Engineer: What surface of the target, an SCP2 domain-containing protein, does this 65-residue minibinder cover?

Target sequence: MNAKEKLRALVEKMNREPAHIAEEKDRVFQFDLKESGSIQVQFKDGKAYMIEEATEEPNVTLKMNDESFIKMLNDDLNTTMAFMSGKLKVDGSMGLAMKLQQLVKEYKEVS

Starting binder: NPEEPLSPEERFYEAIVVPQILKEMRKLRRELKKAKGDPEKAEKIKRALRRAREFLREVAERAAQ

This is the structural model for those sequences.
């Protein structure tokens, strides 16, 4: 699956099994992907929305290539090493980037 | 200081990242010594160490406020 398809699948899973996002604060994550362009995920009222045209004000922007993004969504990216090597750039809170990684890990166990 | 303070949740995750960065910095310093014969690899390691120091400086500045 490409980066957009992978993200869409995760967002659909989150809404199917919303327990891990039920207490998530309303936030907008932006992903600036070198090959796929800018995509957003909005958390609002315990639901997740994929926004394929970056129209919302982001709380955090994560910048990386598509390969690294797919690894991140598969829980296969060492986020700390990606940041240190420059493969991942974070505009905003690194804490929010790590929160996203934790959400991905939690949904890895959801069918 | 930041325009908006970190939430308790953001501080929690930031506190997890700092030890991971410190651990990777120690590993990279050892790798840098071994890379003295490879200027391209040495420069990549130096850039990674600079990014890590910049992040830790920003964290320290937030903590001093």
């Amino acid at each position: 699956m490409n980066a957009k398809e992978k993200l869409r699948a995760l967002v659909e899973k989150m809404n199917r099994e919303p327990a891990h996002i039920a207490e998530e604060k309303d936030r907008v994550f932006q992903f600036d992907l070198k090959e796929s362009g800018s995509i957003q995920v909005q958390f609002k009222d315990g639901k997740a929305y994929m926004i394929e045209e970056a129209t919302e004000e982001p709380n955090v922007t994560l910048k990386m290539n598509d390969e690294s993004f797919i690894k991140m969504l598969n829980d296969d990216l060492n986020t700390t090493m990606a940041f240190m090597s420059g493969k991942l750039k974070v505009d905003g809170s690194m804490g929010l980037a790590m929160k996203l990684q934790q959400l991905v890990k939690e949904y890895k166990e959801v069918s | 200081n930041p325009e908006e303070p970190l939430s308790p949740e953001e501080r929690f995750y930031e506190a997890i990242v700092v030890p991971q960065i410190l651990k990777e910095m120690r590993k990279l310093r050892r790798e840098l010594k071994k890379a003295k014969g490879d200027p391209e690899k040495a420069e990549k390691i130096k850039r990674a160490l600079r990014r890590a120091r910049e992040f830790l400086r920003e964290v320290a500045e937030r903590a001093a406020q």

Analyst: Its two helices cover a methionine-rich, mostly helical patch running from target Thr80 to Gln102, with Arg27 and Lys99 providing positive charge. All structures and binding effects here are computed, not measured.

Engineer: How does Ile21Tyr compare with the starting design in affinity?

Analyst: It is predicted to fall short. Ile21, on the binder's first helix, packs against target Thr80, Phe83 and Met84. Tyrosine yields no reliable bound structure, perhaps because its ring crowds that spot.

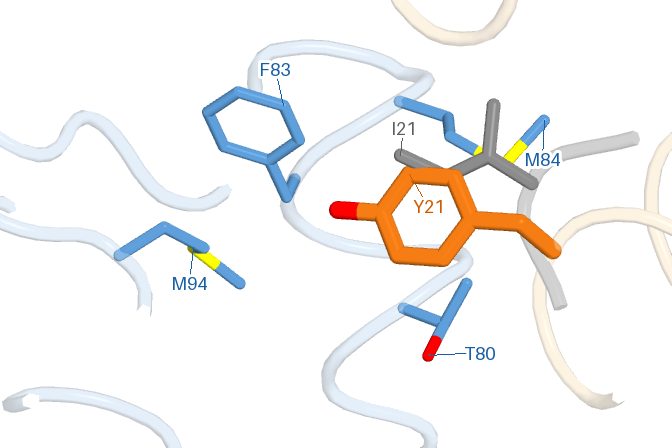
Ile21Tyr beside target Thr80, Phe83, Met84 and Met94, with the old side chain gray, the new one orange and target residues blue. These views use one predicted model apiece and draw its polar contacts as dashes; a bond that most other predictions lack is treated as absent in the text.

Engineer: Is Glu10Lys+Met25Ile+Ala52Phe a stronger or weaker binder than the starting design?

Analyst: Much weaker, by prediction. Binder Glu10 touches target Leu96, while Met25 grazes target Met84 and Ala52, on the second helix, rests against it. The variant's placement is uncertain, and charge reversal cannot be separated from added bulk.

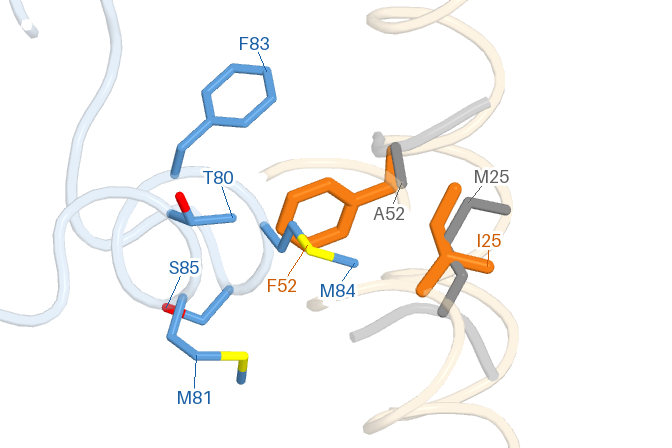
Ala52Phe and Met25Ile overlaid on the earlier pose, near target Phe83, Met84 and Ser85.

Engineer: What is the net effect of Ile21Val?

Analyst: A predicted gain, making this the current lead. Valine keeps only target Thr80 from isoleucine's contacts. Binder Glu24 gains a hydrogen bond to target Asn78, and Leu28 replaces it against target Met81. A smaller side chain may let the helix settle better, consistent with the tyrosine result.

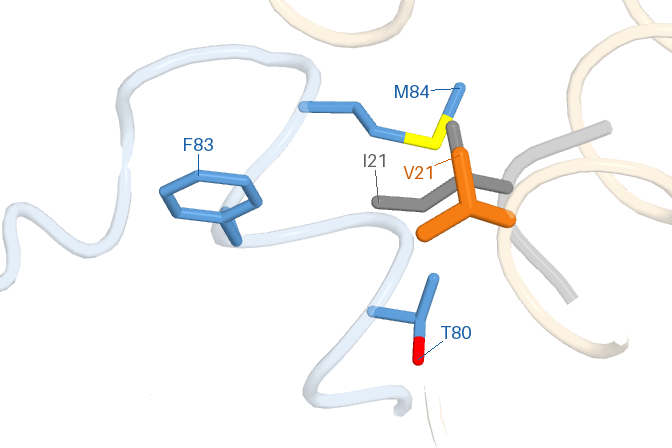
Ile21Val beside target Thr80, Phe83 and Met84.

Engineer: How does Arg47Ser compare with the current lead?

Analyst: Its predicted affinity is lower. Arg47, on the second helix, only brushes target Met84, and serine makes no lasting contact. The binder's new contacts with target Asn78 and Met81 revert and Val21 leaves target Thr80, suggesting an indirect effect on how the helices sit.

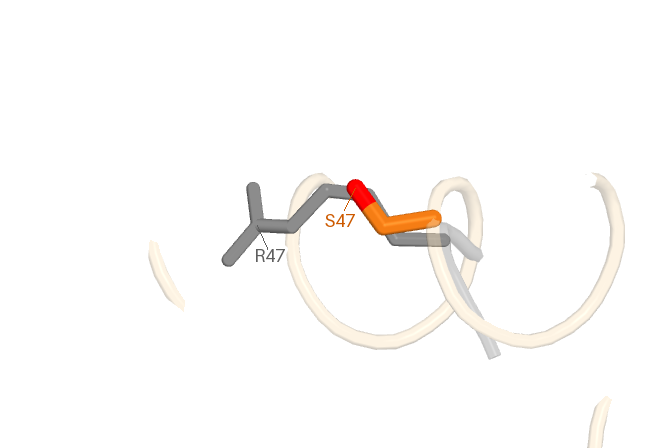
Arg47Ser, with no target residue close enough to show.

Engineer: Is Lys23Arg stronger or weaker?

Analyst: Neither, it is predicted to be about on par. This first-helix position keeps its positive charge, and neither residue holds a target contact. The lead stays.

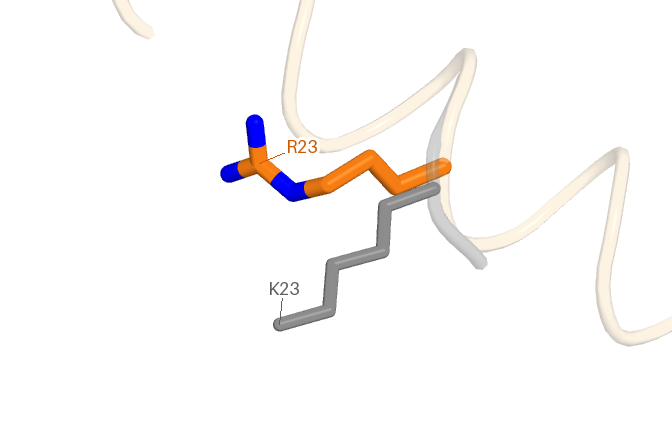
Lys23Arg, with no target residue within drawing range.

Engineer: What does Glu24Pro do to binding overall?

Analyst: It brings a large predicted loss. Binder Glu24 hydrogen-bonds to target Asn78 and packs against Met84, whereas the variant has no dependable pose. Proline cannot supply that side-chain bond and probably distorts the first helix.

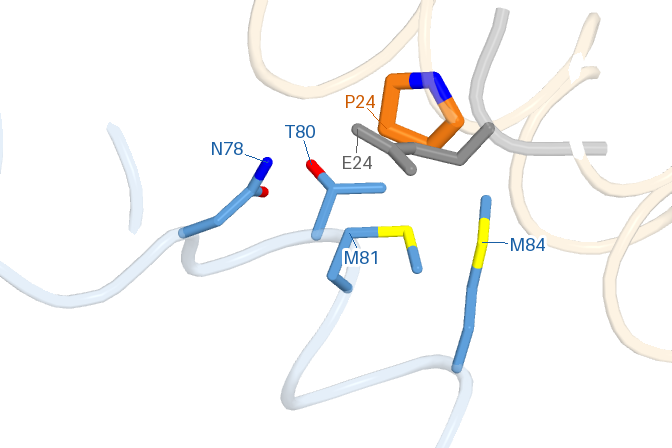
Glu24Pro beside target Asn78, Thr80, Met81 and Met84.

Engineer: How does Glu10Leu+Ala48Tyr+Ala52Leu measure up?

Analyst: It is predicted to fall far short. In the lead, Glu10 lies against target Ser93 and Leu96, and both alanines meet target Met84. Crowding there is plausible, but with three mutations and no trustworthy complex, the cause is unresolved.

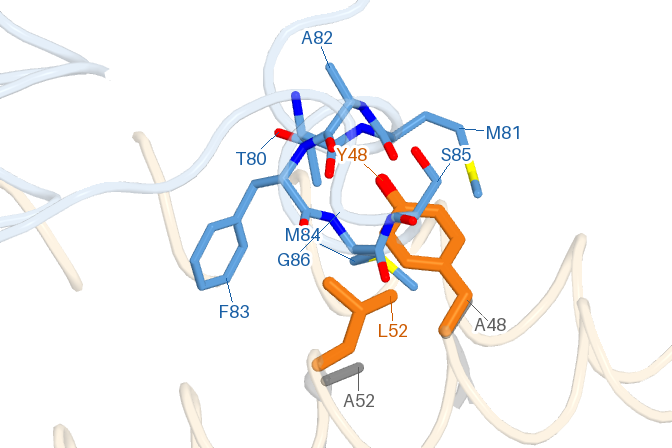
Ala48Tyr and Ala52Leu overlaid on the earlier pose, along target Thr80 to Gly86.

Engineer: Is Glu10Ala+Glu14Ala+Val17Thr stronger or weaker?

Analyst: Far weaker in the prediction, with no clear placement. The first helix loses Glu10, beside target Ser93 and Leu96, and Glu14, which skims target Gly95. It also gains a hydroxyl where Val17 meets the nonpolar target Met94 and Met98. Any of these could contribute.

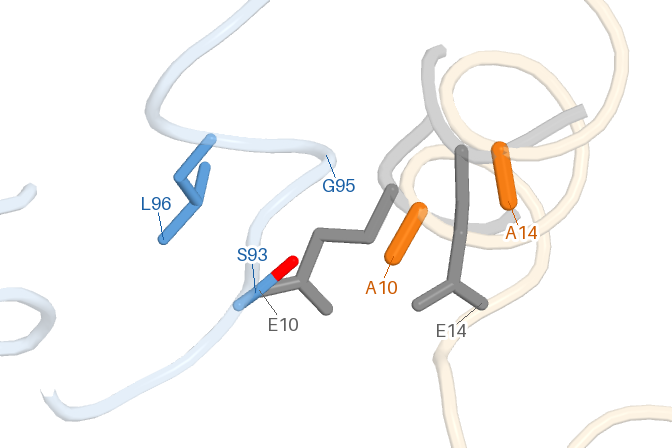
Glu10Ala and Glu14Ala overlaid on the earlier pose, near target Ser93, Gly95 and Leu96.

Engineer: What is the net effect of Glu24Asp?

Analyst: A computed loss. The shorter acid hydrogen-bonds to target Thr80 instead of Asn78, and touches Met81 as well as Met84. Binder Glu9 also exchanges its salt bridge with target Lys99 for one with Lys25. Glutamate's reach seems to suit the lead's arrangement better.

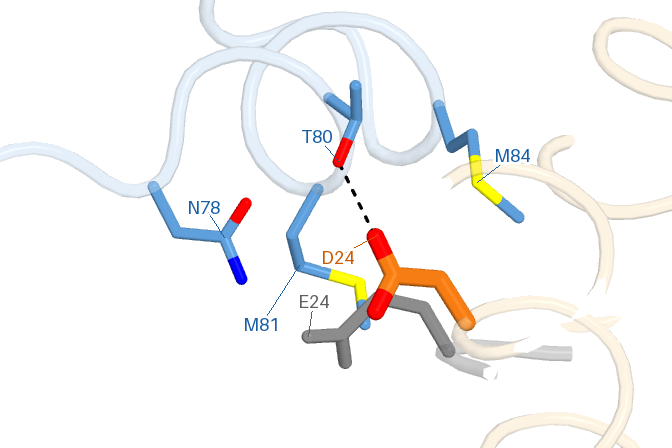
Glu24Asp beside target Asn78, Thr80, Met81 and Met84.

Engineer: How does Gln20Phe compare?

Analyst: It closely matches the lead in predicted affinity and is not kept. Binder Gln20 hydrogen-bonds to target Thr80, which phenylalanine hardly reaches. Either that bond is dispensable or other shifts compensate, such as a new one from the binder's Pro5 backbone to target Arg27.

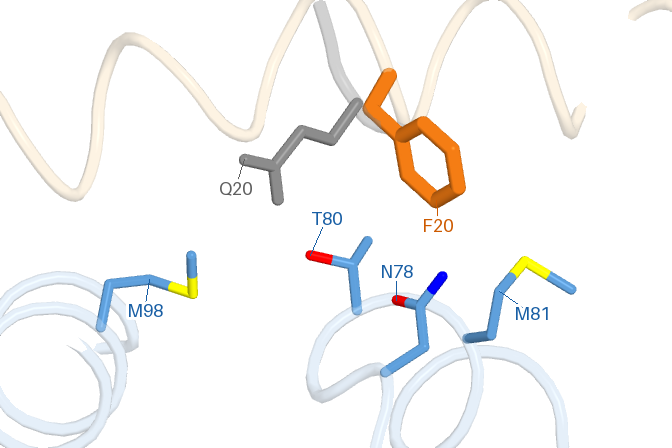
Gln20Phe near target Asn78, Thr80, Met81 and Met98.

Engineer: Is Arg51Gln stronger or weaker?

Analyst: Weaker, as modelled. Binder Arg51 hydrogen-bonds to the backbone of target Met84 and Ser85, while glutamine bonds to and packs against Phe83 instead. Arginine's length and charge probably suit the exposed carbonyls at the end of that target helix.

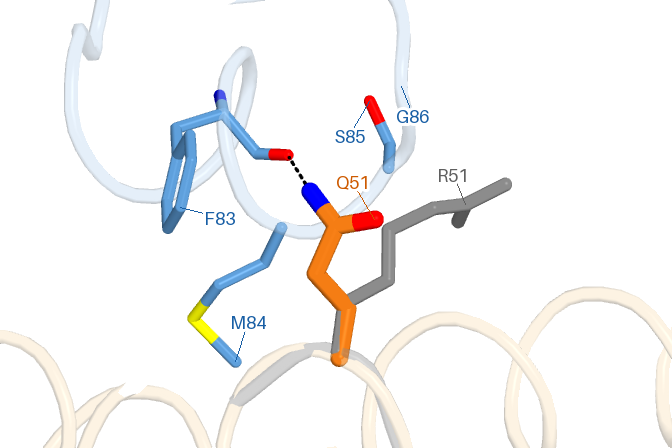
Arg51Gln beside target Phe83, Met84, Ser85 and Gly86.

Engineer: What is the net effect of Glu10Leu alone?

Analyst: A large predicted loss, with no reliable pose. So this mutation is damaging even without the two alanine replacements. Glutamate's contacts with target Ser93 and Leu96 do not explain why, though its charge may matter, since every replacement so far removes it.

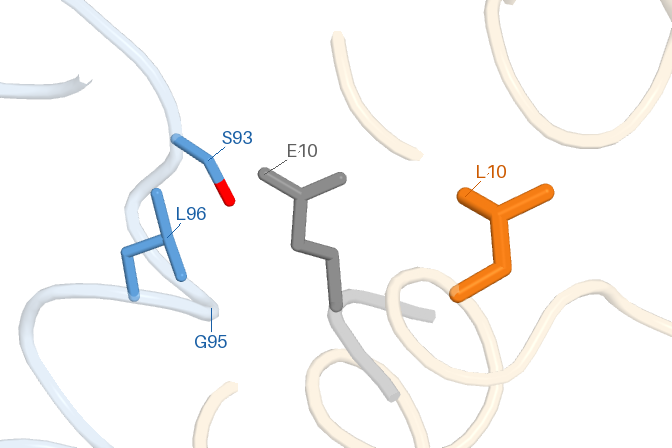
Glu10Leu overlaid on the earlier pose, near target Ser93, Gly95 and Leu96.

Engineer: How does Val17Phe compare with the current lead?

Analyst: It is predicted to outperform it by a wide margin and becomes the lead. Valine touches target Met94 and Met98. Phenylalanine keeps both and reaches Thr80 and Phe83, although binder Val21 loses its Thr80 contact. The ring likely fills a hydrophobic hollow that valine leaves partly empty.

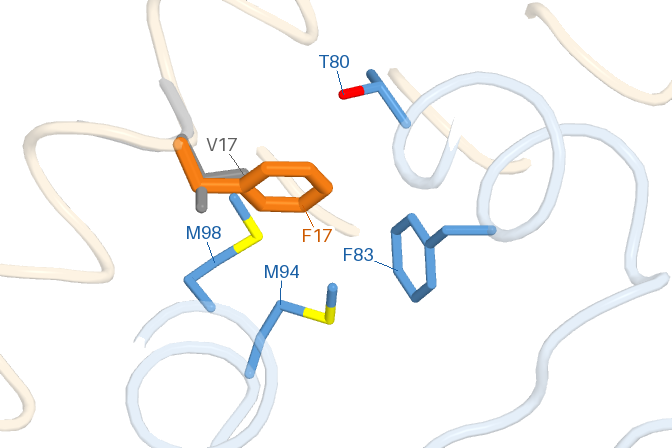
Val17Phe among target Thr80, Phe83, Met94 and Met98.

Engineer: Is Ala48Ile stronger or weaker?

Analyst: About level in the prediction, so the lead keeps alanine. Isoleucine retains the contact with target Met84 and adds Ser85. There seems to be room here, but little reward for filling it.

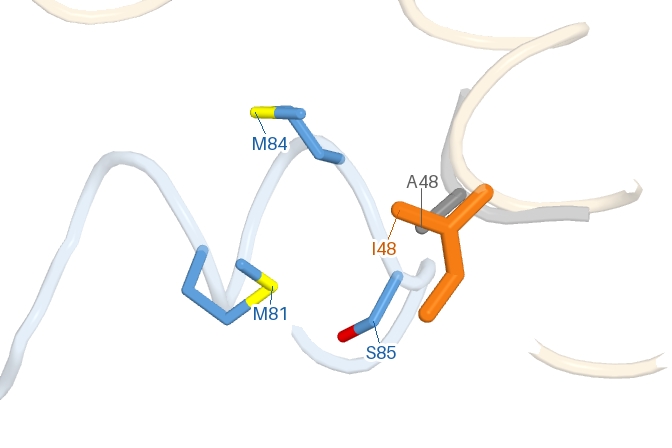
Ala48Ile beside target Met81, Met84 and Ser85.

Engineer: What does Arg53Glu do overall?

Analyst: No net effect is predicted, and the lead stays. Neither side chain at this second-helix position engages the target, which probably explains why a charge reversal is tolerated.

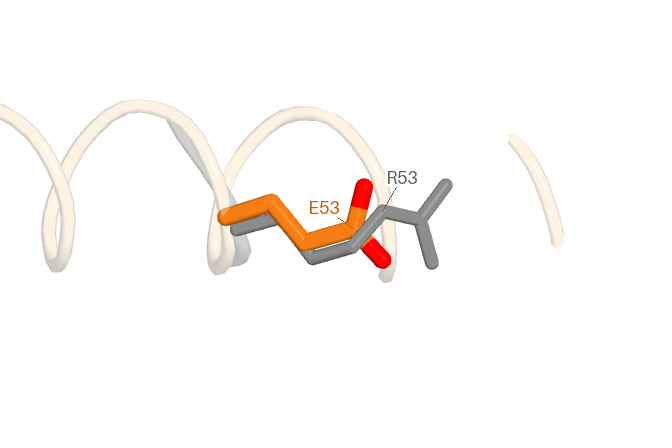
Arg53Glu, with no target residue near enough to show.

Engineer: How does Glu4Met+Pro5Val+Val59Ala compare?

Analyst: It beats the lead in predicted affinity, and all three mutations carry forward. In the binder's N-terminal loop, Met4 packs against target Gly92 and Ser93, where glutamate has no lasting contact. Positions 5 and 59 have none before or after. The methionine is a plausible contributor, but its effect is not isolated.

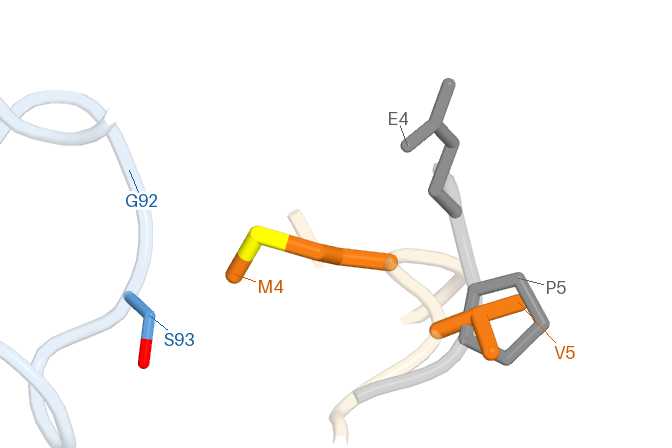
Glu4Met and Pro5Val near target Gly92 and Ser93.

Engineer: Is Glu9Ile+Ala48Tyr+Ala52Val stronger or weaker?

Analyst: Much weaker, by prediction. Binder Glu9, although near the target's Glu24, forms salt bridges with target Arg27 and Lys99, whereas isoleucine merely packs against Lys99. Tyr48 and Val52 still touch target Met84, with Tyr48 adding Ser85. Binder Glu10 picks up the Arg27 bridge, but Met4 loses its contacts. Lost charge pairing and added bulk could both contribute.

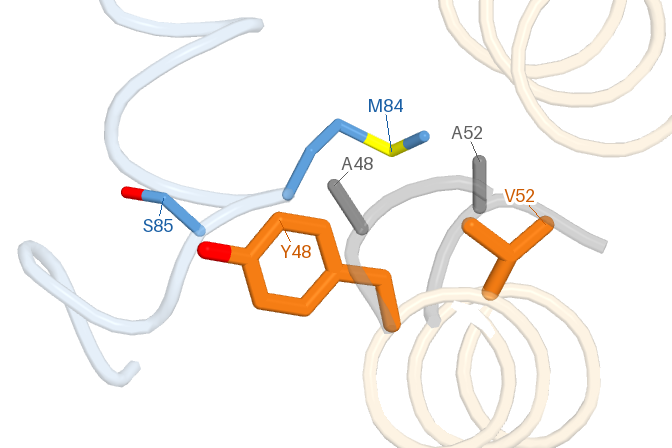
Ala48Tyr and Ala52Val beside target Met84 and Ser85.

Engineer: Which design comes out best?

Analyst: The one carrying Glu4Met+Pro5Val+Val17Phe+Ile21Val+Val59Ala. It is predicted to bind far better than the start, with a confidently modelled interface.

Final binder: NPEMVLSPEERFYEAIFVPQVLKEMRKLRRELKKAKGDPEKAEKIKRALRRAREFLREAAERAAQ

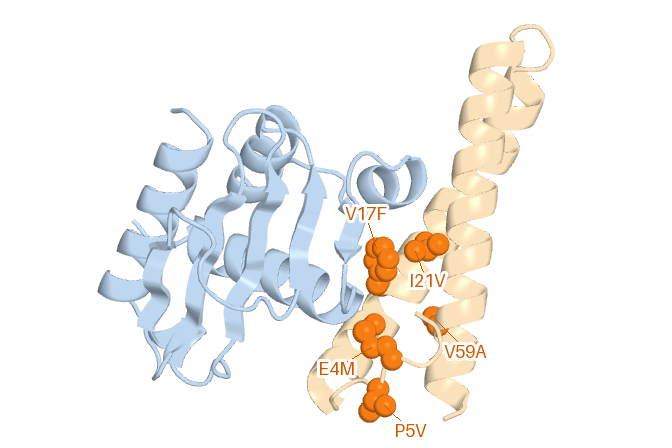
The whole final complex, with the target pale blue, the binder pale orange and side chains that differ from the start as orange spheres.

Engineer: What does this target want from a binder?

Analyst: The predictions favor an aromatic ring at binder position 17, against target Thr80, Phe83, Met94 and Met98, with a small valine at 21. Binder Tyr13, Leu28 and Phe55 extend that packing, though none is varied here.

Around this core, they favor binder Glu10, a full-length Glu24 reaching target Asn78, and Arg51 bonding to the target backbone at Met84. Arg47 is preferred over serine despite little direct contact. Evidence for binder Glu9 facing target Arg27 and Lys99, Met4 in the loop, and a small Ala52 comes only from combined mutations. Binder positions 20, 23, 48 and 53 tolerate Phe, Arg, Ile and Glu respectively.

The predictions argue against tyrosine at 21, proline or aspartate at 24, glutamine at 51 and replacing Glu10, and more tentatively against tyrosine at 48 or added bulk at 52.